A tryptophan, the only one in its sequence, marked the site on the target, a cupin type-2 domain-containing protein. Around it lay loops and a short helical stretch that mixed nonpolar and charged side chains. The binder was an antibody Fv. All structures and changes in binding described here were computed, and none was measured.

Target sequence: MHTARVGTGTRRRAPVPNGPTAEVLVPAGAFEQVAVLHVELPPGAALPEHDHGASQIALIPVAGTVELGHDGKSRTLSAGSVAHIATGERVTLANPGTEPASLMVVASPPEFAGRLESWPEA

Starting binder: VH: EVQLQQSGAELVRPGASVKLSCTASGFTSNDASMHWVKQRPEQGLEWIGRIIPKVSLTRYAPKFQDKATITADTSSNTAYLQLSSLTSEDTAVYYCTRDWGFPFFGLGYWGQGTTLTVSS VL: DIQMTQTTSSLSASLGDRVTISCRASQDIKLTLNWYQQKPDGTVKLLIYYSLLLHSGVPSRFSGSGSGTDYSLTISNLEQEDIATYFCQQDKHLPLTFGGGTKVEIK

Modelled complex:
């Protein structure tokens, strides 16, 4: 069994303007099947279209709202919602609001979490 | 210490097939896409496609869907580009490339290129 | 598909000159533009990603700018080693697409 709290690990920022920040809560090495990240999108953040490598993603809003885009269509998500993003599926993610958005992100297999090690500390 | 080492030059006849290889070393993450790019003499660069090696998931540019097959062997960190039904239009230099981080960071690592000549 | 256009196929400049290379996308690519240098020996390197960020080890005389559909690469003080062909490439949508290249030569 593993537990973690937001704010106890290293927080890193994507090296792009107004980039999201992330903290690894359940690291890839802890369990073979899943990793868990906390992600914060600042107001106005917009990620271009991307996939998550070999990982599927469960994207779980905790606070604020985000817009999740796929195939030119978008949905607004907030706390109580979940989105599943399949392996290789390309999405956009944005916070067009005026408040930060807080998300939990579950990756399986967990290798997506390792990509954050290339991000500078926030 | 990050390297993409490509296989040597090829001379083949029209109608044949060829399989080019690209071996990655020195990377700390195994979760990256491997891409192939074509450059004909005096022409620009054309993206052929990419593979996510761990799950063998491919995407191709539409013009290459019936020409190219991209595969990978994760145990040897090697990606392959197979080209079929070769014609003179396939004479080109072929590059393998790899992204270097999160998406939209560009193709940060390039192999040395493999020259393919299709001649009767 | 997003078409990338570099209307200048070649240019000549003197050592020390400021050189600007233009690139246009067929639609708004939201800064997802990369620049590559191809040396005469065929070696390709990433110079700039996300329209303006320098890749590791790239000299500060290189810079990128632009937004929307119009982007530029600038070499502020042209050096002998900058003889190369420069390609832009969009990273907004698959398939990835490149401009036709701009060859830079020293007079």
């Amino acid at each position: 069994m593993h537990t973690a709290r937001v704010g106890t690990g290293t927080r890193r920022r994507a090296p792009v303007p107004n980039g999201p920040t992330a903290e690894v809560l359940v690291p890839a090495g802890a369990f073979e099947q899943v990793a868990v990240l906390h992600v914060e999108l600042p107001p106005g953040a917009a990620l271009p279209e991307h996939d998550h490598g070999a990982s599927q993603i469960a994207l779980i809003p905790v606070a604020g709202t985000v817009e999740l885009g796929h195939d030119g269509k978008s949905r607004t998500l907030s706390a109580g919602s979940v989105a599943h993003i399949a392996t290789g599926e390309r999405v956009t993610l944005a916070n067009p609001g005026t408040e930060p958005a807080s998300l939990m992100v579950v990756a399986s297999p967990p290798e997506f979490a390792g990509r954050l090690e290339s991000w500078p500390e926030a | 210490e990050v390297q993409l080492q490509q296989s040597g030059a090829e001379l083949v006849r029209p109608g044949a097939s060829v399989k080019l290889s690209c071996t990655a070393s020195g990377f700390t993450s195994n979760d990256a896409s491997m891409h192939w790019v074509k450059q004909r003499p005096e022409q620009g660069l054309e993206w052929i496609g990419r593979i996510i090696p761990k799950v063998s998931l491919t995407r191709y540019a539409p013009k290459f869907q019936d020409k190219a097959t991209i595969t990978a062997d994760t145990s040897s960190n090697t990606a392959y580009l197979q080209l079929s039904s070769l014609t003179s239009e396939d004479t080109a230099v072929y590059y393998c490339t790899r992204d270097w981080g999160f998406p939209f960071f560009g193709l940060g690592y390039w192999g040395q290129g493999t020259t393919l000549t299709v001649s009767s | 598909d997003i078409q990338m256009t570099q209307t200048t196929s070649s240019l000549s400049a003197s050592l020390g000159d400021r050189v600007t290379i233009s690139c246009r996308a067929s639609q708004d690519i939201k800064l997802t533009l990369n620049w590559y240098q191809q040396k005469p020996d065929g070696t390709v390197k990433l110079l700039i990603y996300y329209s303006l960020l320098l890749h590791s080890g790239v000299p500060s005389r290189f810079s990128g700018s632009g937004s929307g559909t119009d982007y530029s690469l600038t070499i502020s003080n042209l050096e002998q080693e900058d003889i190369a062909t420069y390609f832009c490439q969009q990273d907004k949508h698959l398939p990835l697409t490149f401009g036709g290249g701009t060859k830079v030569e020293i007079k």

Numbering runs sequentially along each chain. Binder residues carry VH or VL, and all others belong to the target. Each mutant was built on the incumbent, the best design up to that point, and compared with it.

## Mutant 1: VH 99

VH p.Asp99Glu lengthened an acidic CDR-H3 residue that had no steady target contact. Its predicted effect was to improve binding over the starting design, and the mutant became the incumbent.

VH Glu99 grazed Arg115, and VH Phe104 gained contact with Leu47. The longer side chain may have brought its charge nearer the arginine, though so faint a contact explained little.

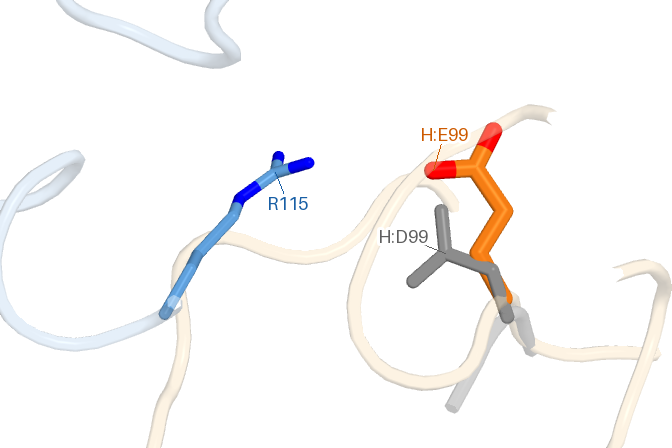
VH p.Asp99Glu is shown near Arg115, with the old side chain gray, the new one orange and target residues blue. These views use one predicted model apiece and draw its polar contacts as dashes; the text follows the consensus of the predictions, so the two can differ.

## Mutant 2: VH 31, VH 50 and VL 49

VH p.Asp31Ile, VH p.Arg50Thr and VL p.Tyr49Met came together. VH Asp31, in CDR-H1, had rested against Glu111 and hydrogen-bonded to Arg115 through its own backbone. VH Arg50, in CDR-H2, had a salt bridge with Asp51, and the framework residue VL Tyr49 had a hydrogen bond to the Pro15 backbone. Predicted affinity was greatly diminished versus the incumbent.

None of the replacements held a steady contact. Contacts gained elsewhere, with Gly88 and Pro15, apparently could not offset the lost polar pairings, though no single mutation could be blamed.

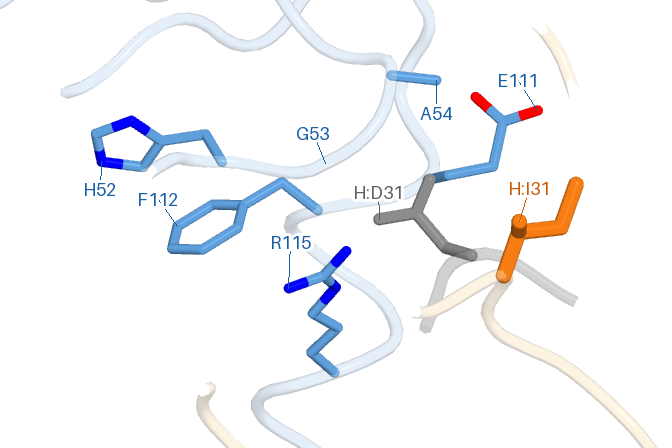
VH p.Asp31Ile is shown with Ala54, Glu111 and Arg115.

## Mutant 3: VH 105, VL 93 and VL 94

This mutant combined VH p.Phe105Ser, VL p.His93Ser and VL p.Leu94Phe. VH Phe105, in CDR-H3, had lain against Pro15, Val16 and Trp119. In CDR-L3, VL His93 had brushed Glu49 and Arg90, and VL Leu94 had leaned on Arg90. Next to the incumbent, the mutant was predicted to bind better, and all three mutations were carried forward.

VH Ser105 had no steady contact, VL Ser93 skimmed Arg90, and VL Phe94 lay against that arginine. VH Phe102 gained packing with Arg115 and a backbone hydrogen bond to Trp119, while VH Pro103 reached Leu47. Removing a bulky ring may have let CDR-H3 settle, or the new ring may have suited Arg90.

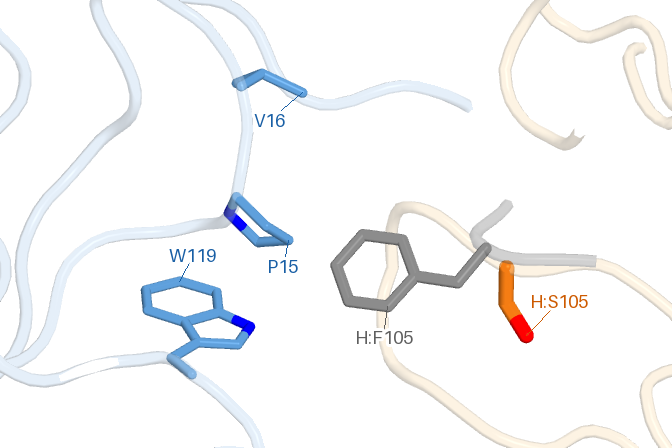
VH p.Phe105Ser is shown with Pro15, Val16 and Trp119.

## Mutant 4: VH 54

VH p.Lys54Tyr replaced a CDR-H2 lysine that had packed against Ala54 and Glu111 and formed a salt bridge with the latter. Computed affinity decreased relative to the incumbent.

The tyrosine only grazed Ala54, and contacts with Pro48 and Arg90 were lost elsewhere. A neutral ring could not supply the positive charge that Glu111 probably favored.

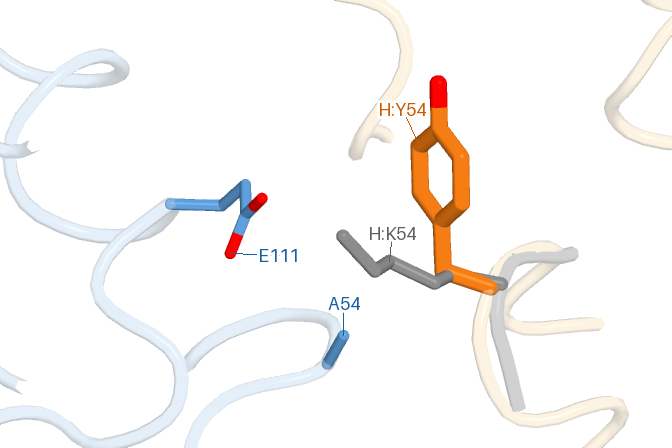
VH p.Lys54Tyr is shown with Ala54 and Glu111.

## Mutant 5: VL 91

VL p.Asp91Ser altered a CDR-L3 residue that had held Arg90 by both a salt bridge and a backbone hydrogen bond. Predicted binding was about on par with that of the incumbent, which stayed in place.

The serine lost the salt bridge but kept the hydrogen bond, which needed no particular side chain. The ion pair seemingly added little, as can happen when charges interact almost as well with water.

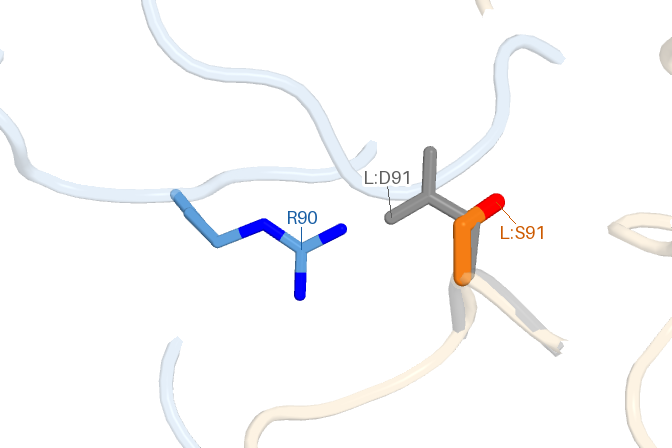
VL p.Asp91Ser is shown with Arg90.

## Mutant 6: VL 93

VL p.Ser93His restored the starting residue where serine had just skimmed Arg90. It had essentially no effect on modelled binding and was not kept.

The histidine brushed Glu49 and Arg90. The position appeared peripheral, so the gain in mutant 3 more likely came from one or both of its other mutations.

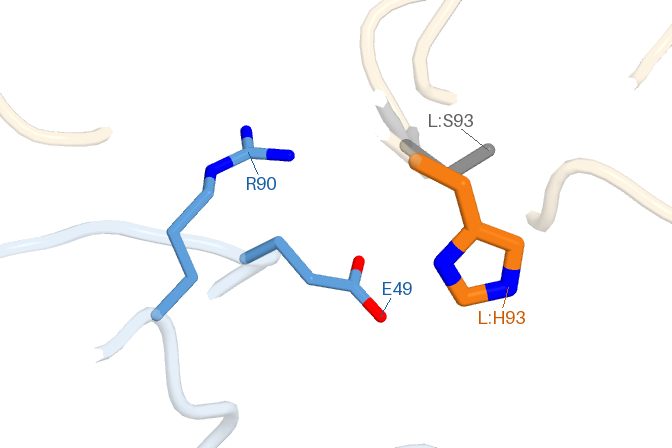
VL p.Ser93His is shown with Glu49 and Arg90.

## Mutant 7: VH 32, VH 54 and VH 103

VH p.Ala32Tyr, VH p.Lys54Tyr and VH p.Pro103Arg each touched a different heavy-chain CDR. VH Ala32 had grazed Arg115, VH Lys54 had paired with Glu111, and VH Pro103 had nestled among Leu47, Pro48, His50 and Trp119. Their predicted effect was to reduce binding sharply relative to the incumbent.

The complex could not be modelled reliably, so the new contacts were unknown. A long, charged arginine may have fitted the proline's niche poorly, but the lysine substitution had already been unfavorable alone.

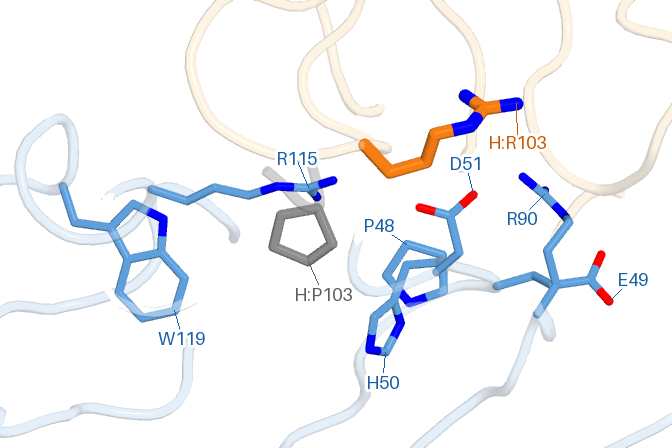
VH p.Pro103Arg is shown with Pro48, His50, Asp51 and Trp119.

## Mutant 8: VH 54, VH 102 and VL 30

Here VH p.Lys54Glu accompanied VH p.Phe102Leu and VL p.Lys30Ser. VH Lys54 had bridged to Glu111. VH Phe102 had packed against His50, Phe112, Arg115 and Leu116, its backbone hydrogen-bonded to Trp119. VL Lys30, in CDR-L1, had no steady contact. Expected affinity fell far below the incumbent's.

VH Glu54 put a negative charge beside Glu111, VH Leu102 touched only Pro15 and Trp119, and VL Ser30 made no lasting contact. Repulsion and the loss of a well-seated ring were both plausible causes.

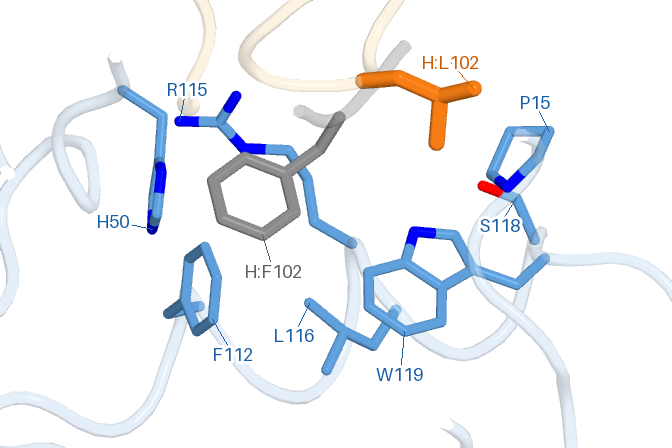
VH p.Phe102Leu is shown with His50, Phe112, Arg115, Leu116 and Trp119.

## Mutant 9: VH 104

VH p.Phe104Asp exchanged a CDR-H3 ring that had covered Ala14, Val16, Leu47 and Pro48. Compared with the incumbent, the mutant was predicted to bind worse.

The aspartate found no steady partner, although other binder residues picked up Val16 and Pro17. This nonpolar patch presumably offered a small, charged side chain nothing in return for shedding water.

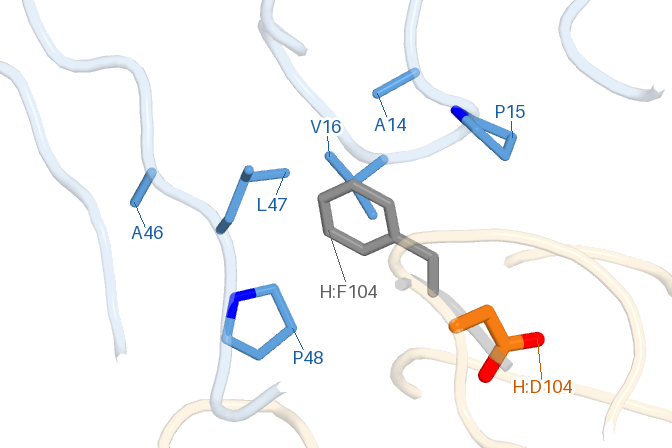
VH p.Phe104Asp is shown with Ala14, Val16, Leu47 and Pro48.

## Mutant 10: VH 31, VH 103 and VL 50

VH p.Asp31Ser, VH p.Pro103Val and VL p.Tyr50Glu were introduced together. VH Asp31 had a salt bridge with Arg115, VH Pro103 sat in its niche by His50, and VL Tyr50, in CDR-L2, lay on Val16 and Pro48. Computed affinity decreased steeply relative to the incumbent.

No trustworthy binding pose emerged, leaving the cause uncertain. Candidates included the lost ion pair, a loop no longer restrained by proline, and a charge facing nonpolar surface.

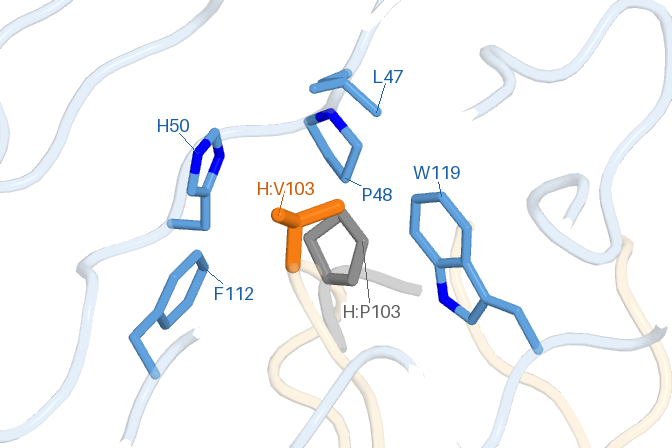
VH p.Pro103Val is shown with Leu47, Pro48, His50 and Trp119.

## Mutant 11: VH 30, VH 54 and VL 52

VH p.Asn30Thr and VL p.Leu52Ser, in CDR-H1 and CDR-L2, joined VH p.Lys54Tyr. Of the old residues, only the lysine had steady contacts, with Ala54 and Glu111. Predicted binding was far worse than that of the incumbent.

This time VH Tyr54 lay against Glu111 and hydrogen-bonded to it, which apparently did not substitute for the salt bridge. The other new residues stayed clear of the target, and the contacts did not explain why the drop exceeded that of mutant 4.

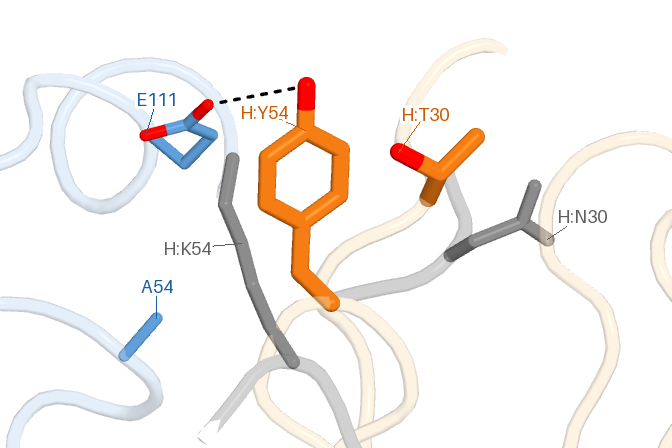
VH p.Lys54Tyr and VH p.Asn30Thr are shown with Ala54 and Glu111.

## Mutant 12: VH 103

VH p.Pro103Glu, alone, replaced the proline lodged among Leu47, Pro48, His50 and Trp119. It greatly weakened modelled binding.

The glutamate kept contact with His50, gained a salt bridge with Arg90 and hydrogen-bonded to the Asp51 backbone, but sat near that aspartate's like charge. Next door, VH Phe102 lost its Arg115 packing and Trp119 hydrogen bond. Proline probably both filled the niche and shaped the loop, roles that new polar bonds could not replace.

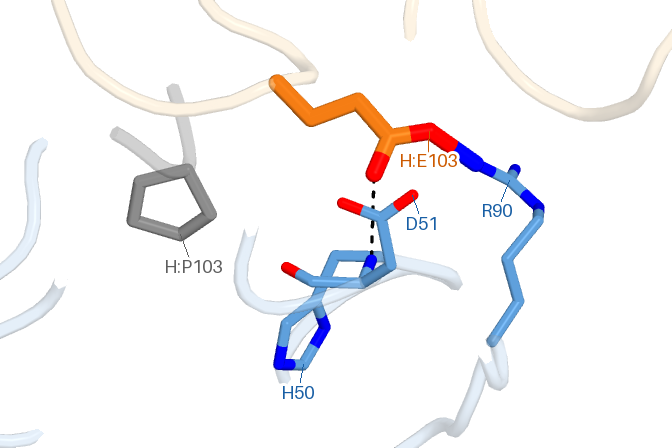
VH p.Pro103Glu is shown with His50, Asp51 and Arg90, the old binder overlaid on the new pose.

## Mutant 13: VL 96

VL p.Leu96Phe enlarged a CDR-L3 residue that had no steady target contact. Its predicted effect was to improve binding, and the mutant became the incumbent.

VL Phe96 reached Arg90, while the VL Asp91 salt bridge to that arginine and the VH Pro103 contact with Pro48 disappeared. Aromatic faces interact well with arginine's flat, charged end, which may have outweighed those losses.

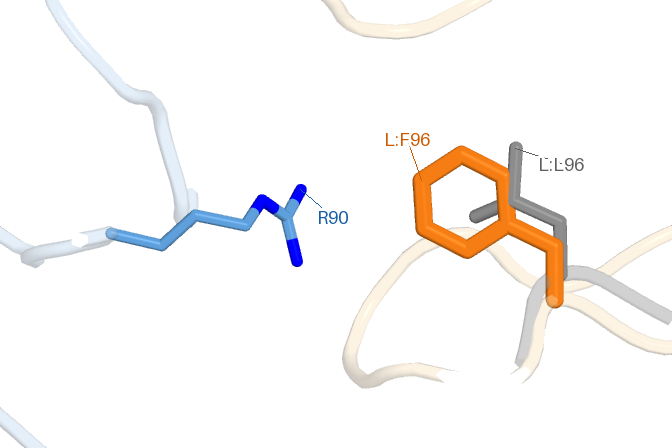
VL p.Leu96Phe is shown with Arg90.

## Mutant 14: VH 31, VL 50 and VL 94

This mutant carried VH p.Asp31Arg, VL p.Tyr50Val and VL p.Phe94Arg. VH Asp31 had only brushed Gly53, Glu111 and Arg115, VL Tyr50 had covered Val16 and Pro48, and VL Phe94 had rested on Arg90. Predicted affinity was much diminished versus the incumbent.

VH Arg31 skimmed Gly53 and Glu111, VL Val50 lost touch with the target, and VL Arg94 pressed its positive charge against Arg90. Repulsion and lost packing may both have contributed.

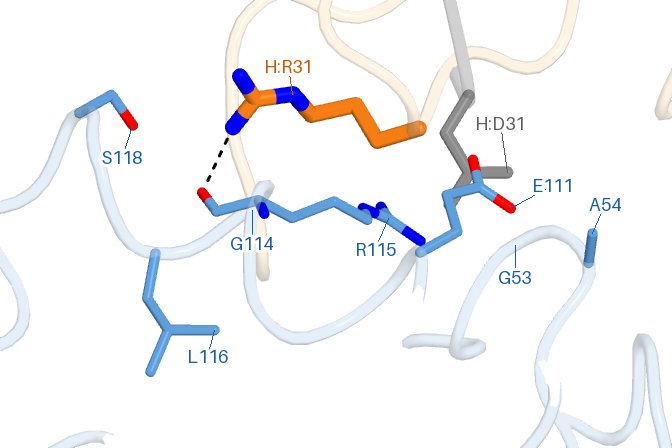
VH p.Asp31Arg is shown with Gly53, Glu111 and Arg115.

## Mutant 15: VH 99

VH p.Glu99Asp reversed the first mutation, at a residue that by now had no steady contact. Next to the incumbent, the mutant was predicted to bind about equally well, and glutamate was retained.

The aspartate also stayed clear of the target, while VH Pro103 regained Pro48. The earlier advantage of glutamate seemed to depend on the surrounding sequence.

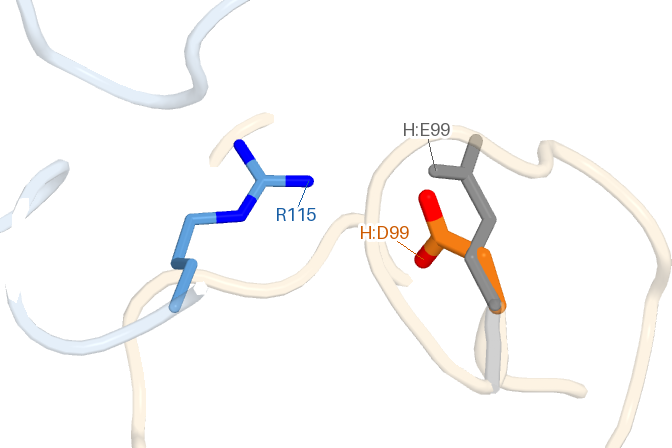
VH p.Glu99Asp is shown near Arg115.

## What the predictions favored

The best design was mutant 13, carrying VH p.Asp99Glu, VH p.Phe105Ser, VL p.His93Ser, VL p.Leu94Phe and VL p.Leu96Phe. It was predicted to bind far better than the starting design, with a confidently modelled interface.

Final binder: VH: EVQLQQSGAELVRPGASVKLSCTASGFTSNDASMHWVKQRPEQGLEWIGRIIPKVSLTRYAPKFQDKATITADTSSNTAYLQLSSLTSEDTAVYYCTREWGFPFSGLGYWGQGTTLTVSS VL: DIQMTQTTSSLSASLGDRVTISCRASQDIKLTLNWYQQKPDGTVKLLIYYSLLLHSGVPSRFSGSGSGTDYSLTISNLEQEDIATYFCQQDKSFPFTFGGGTKVEIK

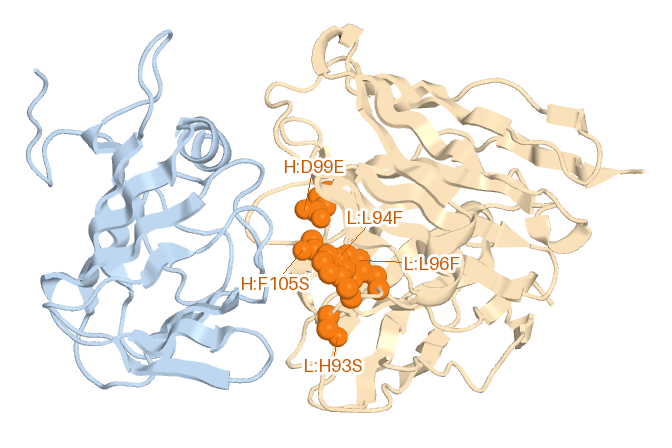
The final complex is shown with the target pale blue, the binder pale orange and the side chains that differ from the start as orange spheres.

The predictions favored a nonpolar CDR-H3 core: VH Phe102 against His50, Phe112, Leu116 and Trp119, VH Pro103 against Leu47 and His50, and VH Phe104 over Pro15 and Pro48. Around Arg90 they favored aromatic rings at VL 96 and probably VL 94, with backbone hydrogen bonds from VL 91 and VL 92. VH Ser105 also hydrogen-bonded to Arg90 in the final model.

A positive charge at VH 54 suited Glu111. VH Arg50 opposite Asp51 and VL Tyr50 over Val16 and Pro48 looked worth keeping, although neither was changed alone. VL 91, VL 93 and eventually VH 99 tolerated the alternatives tried.

The predictions argued against acidic side chains at VH 103 or VH 104, against giving up VH Lys54 and, less directly, against placing like charges beside Glu111, Asp51 or Arg90.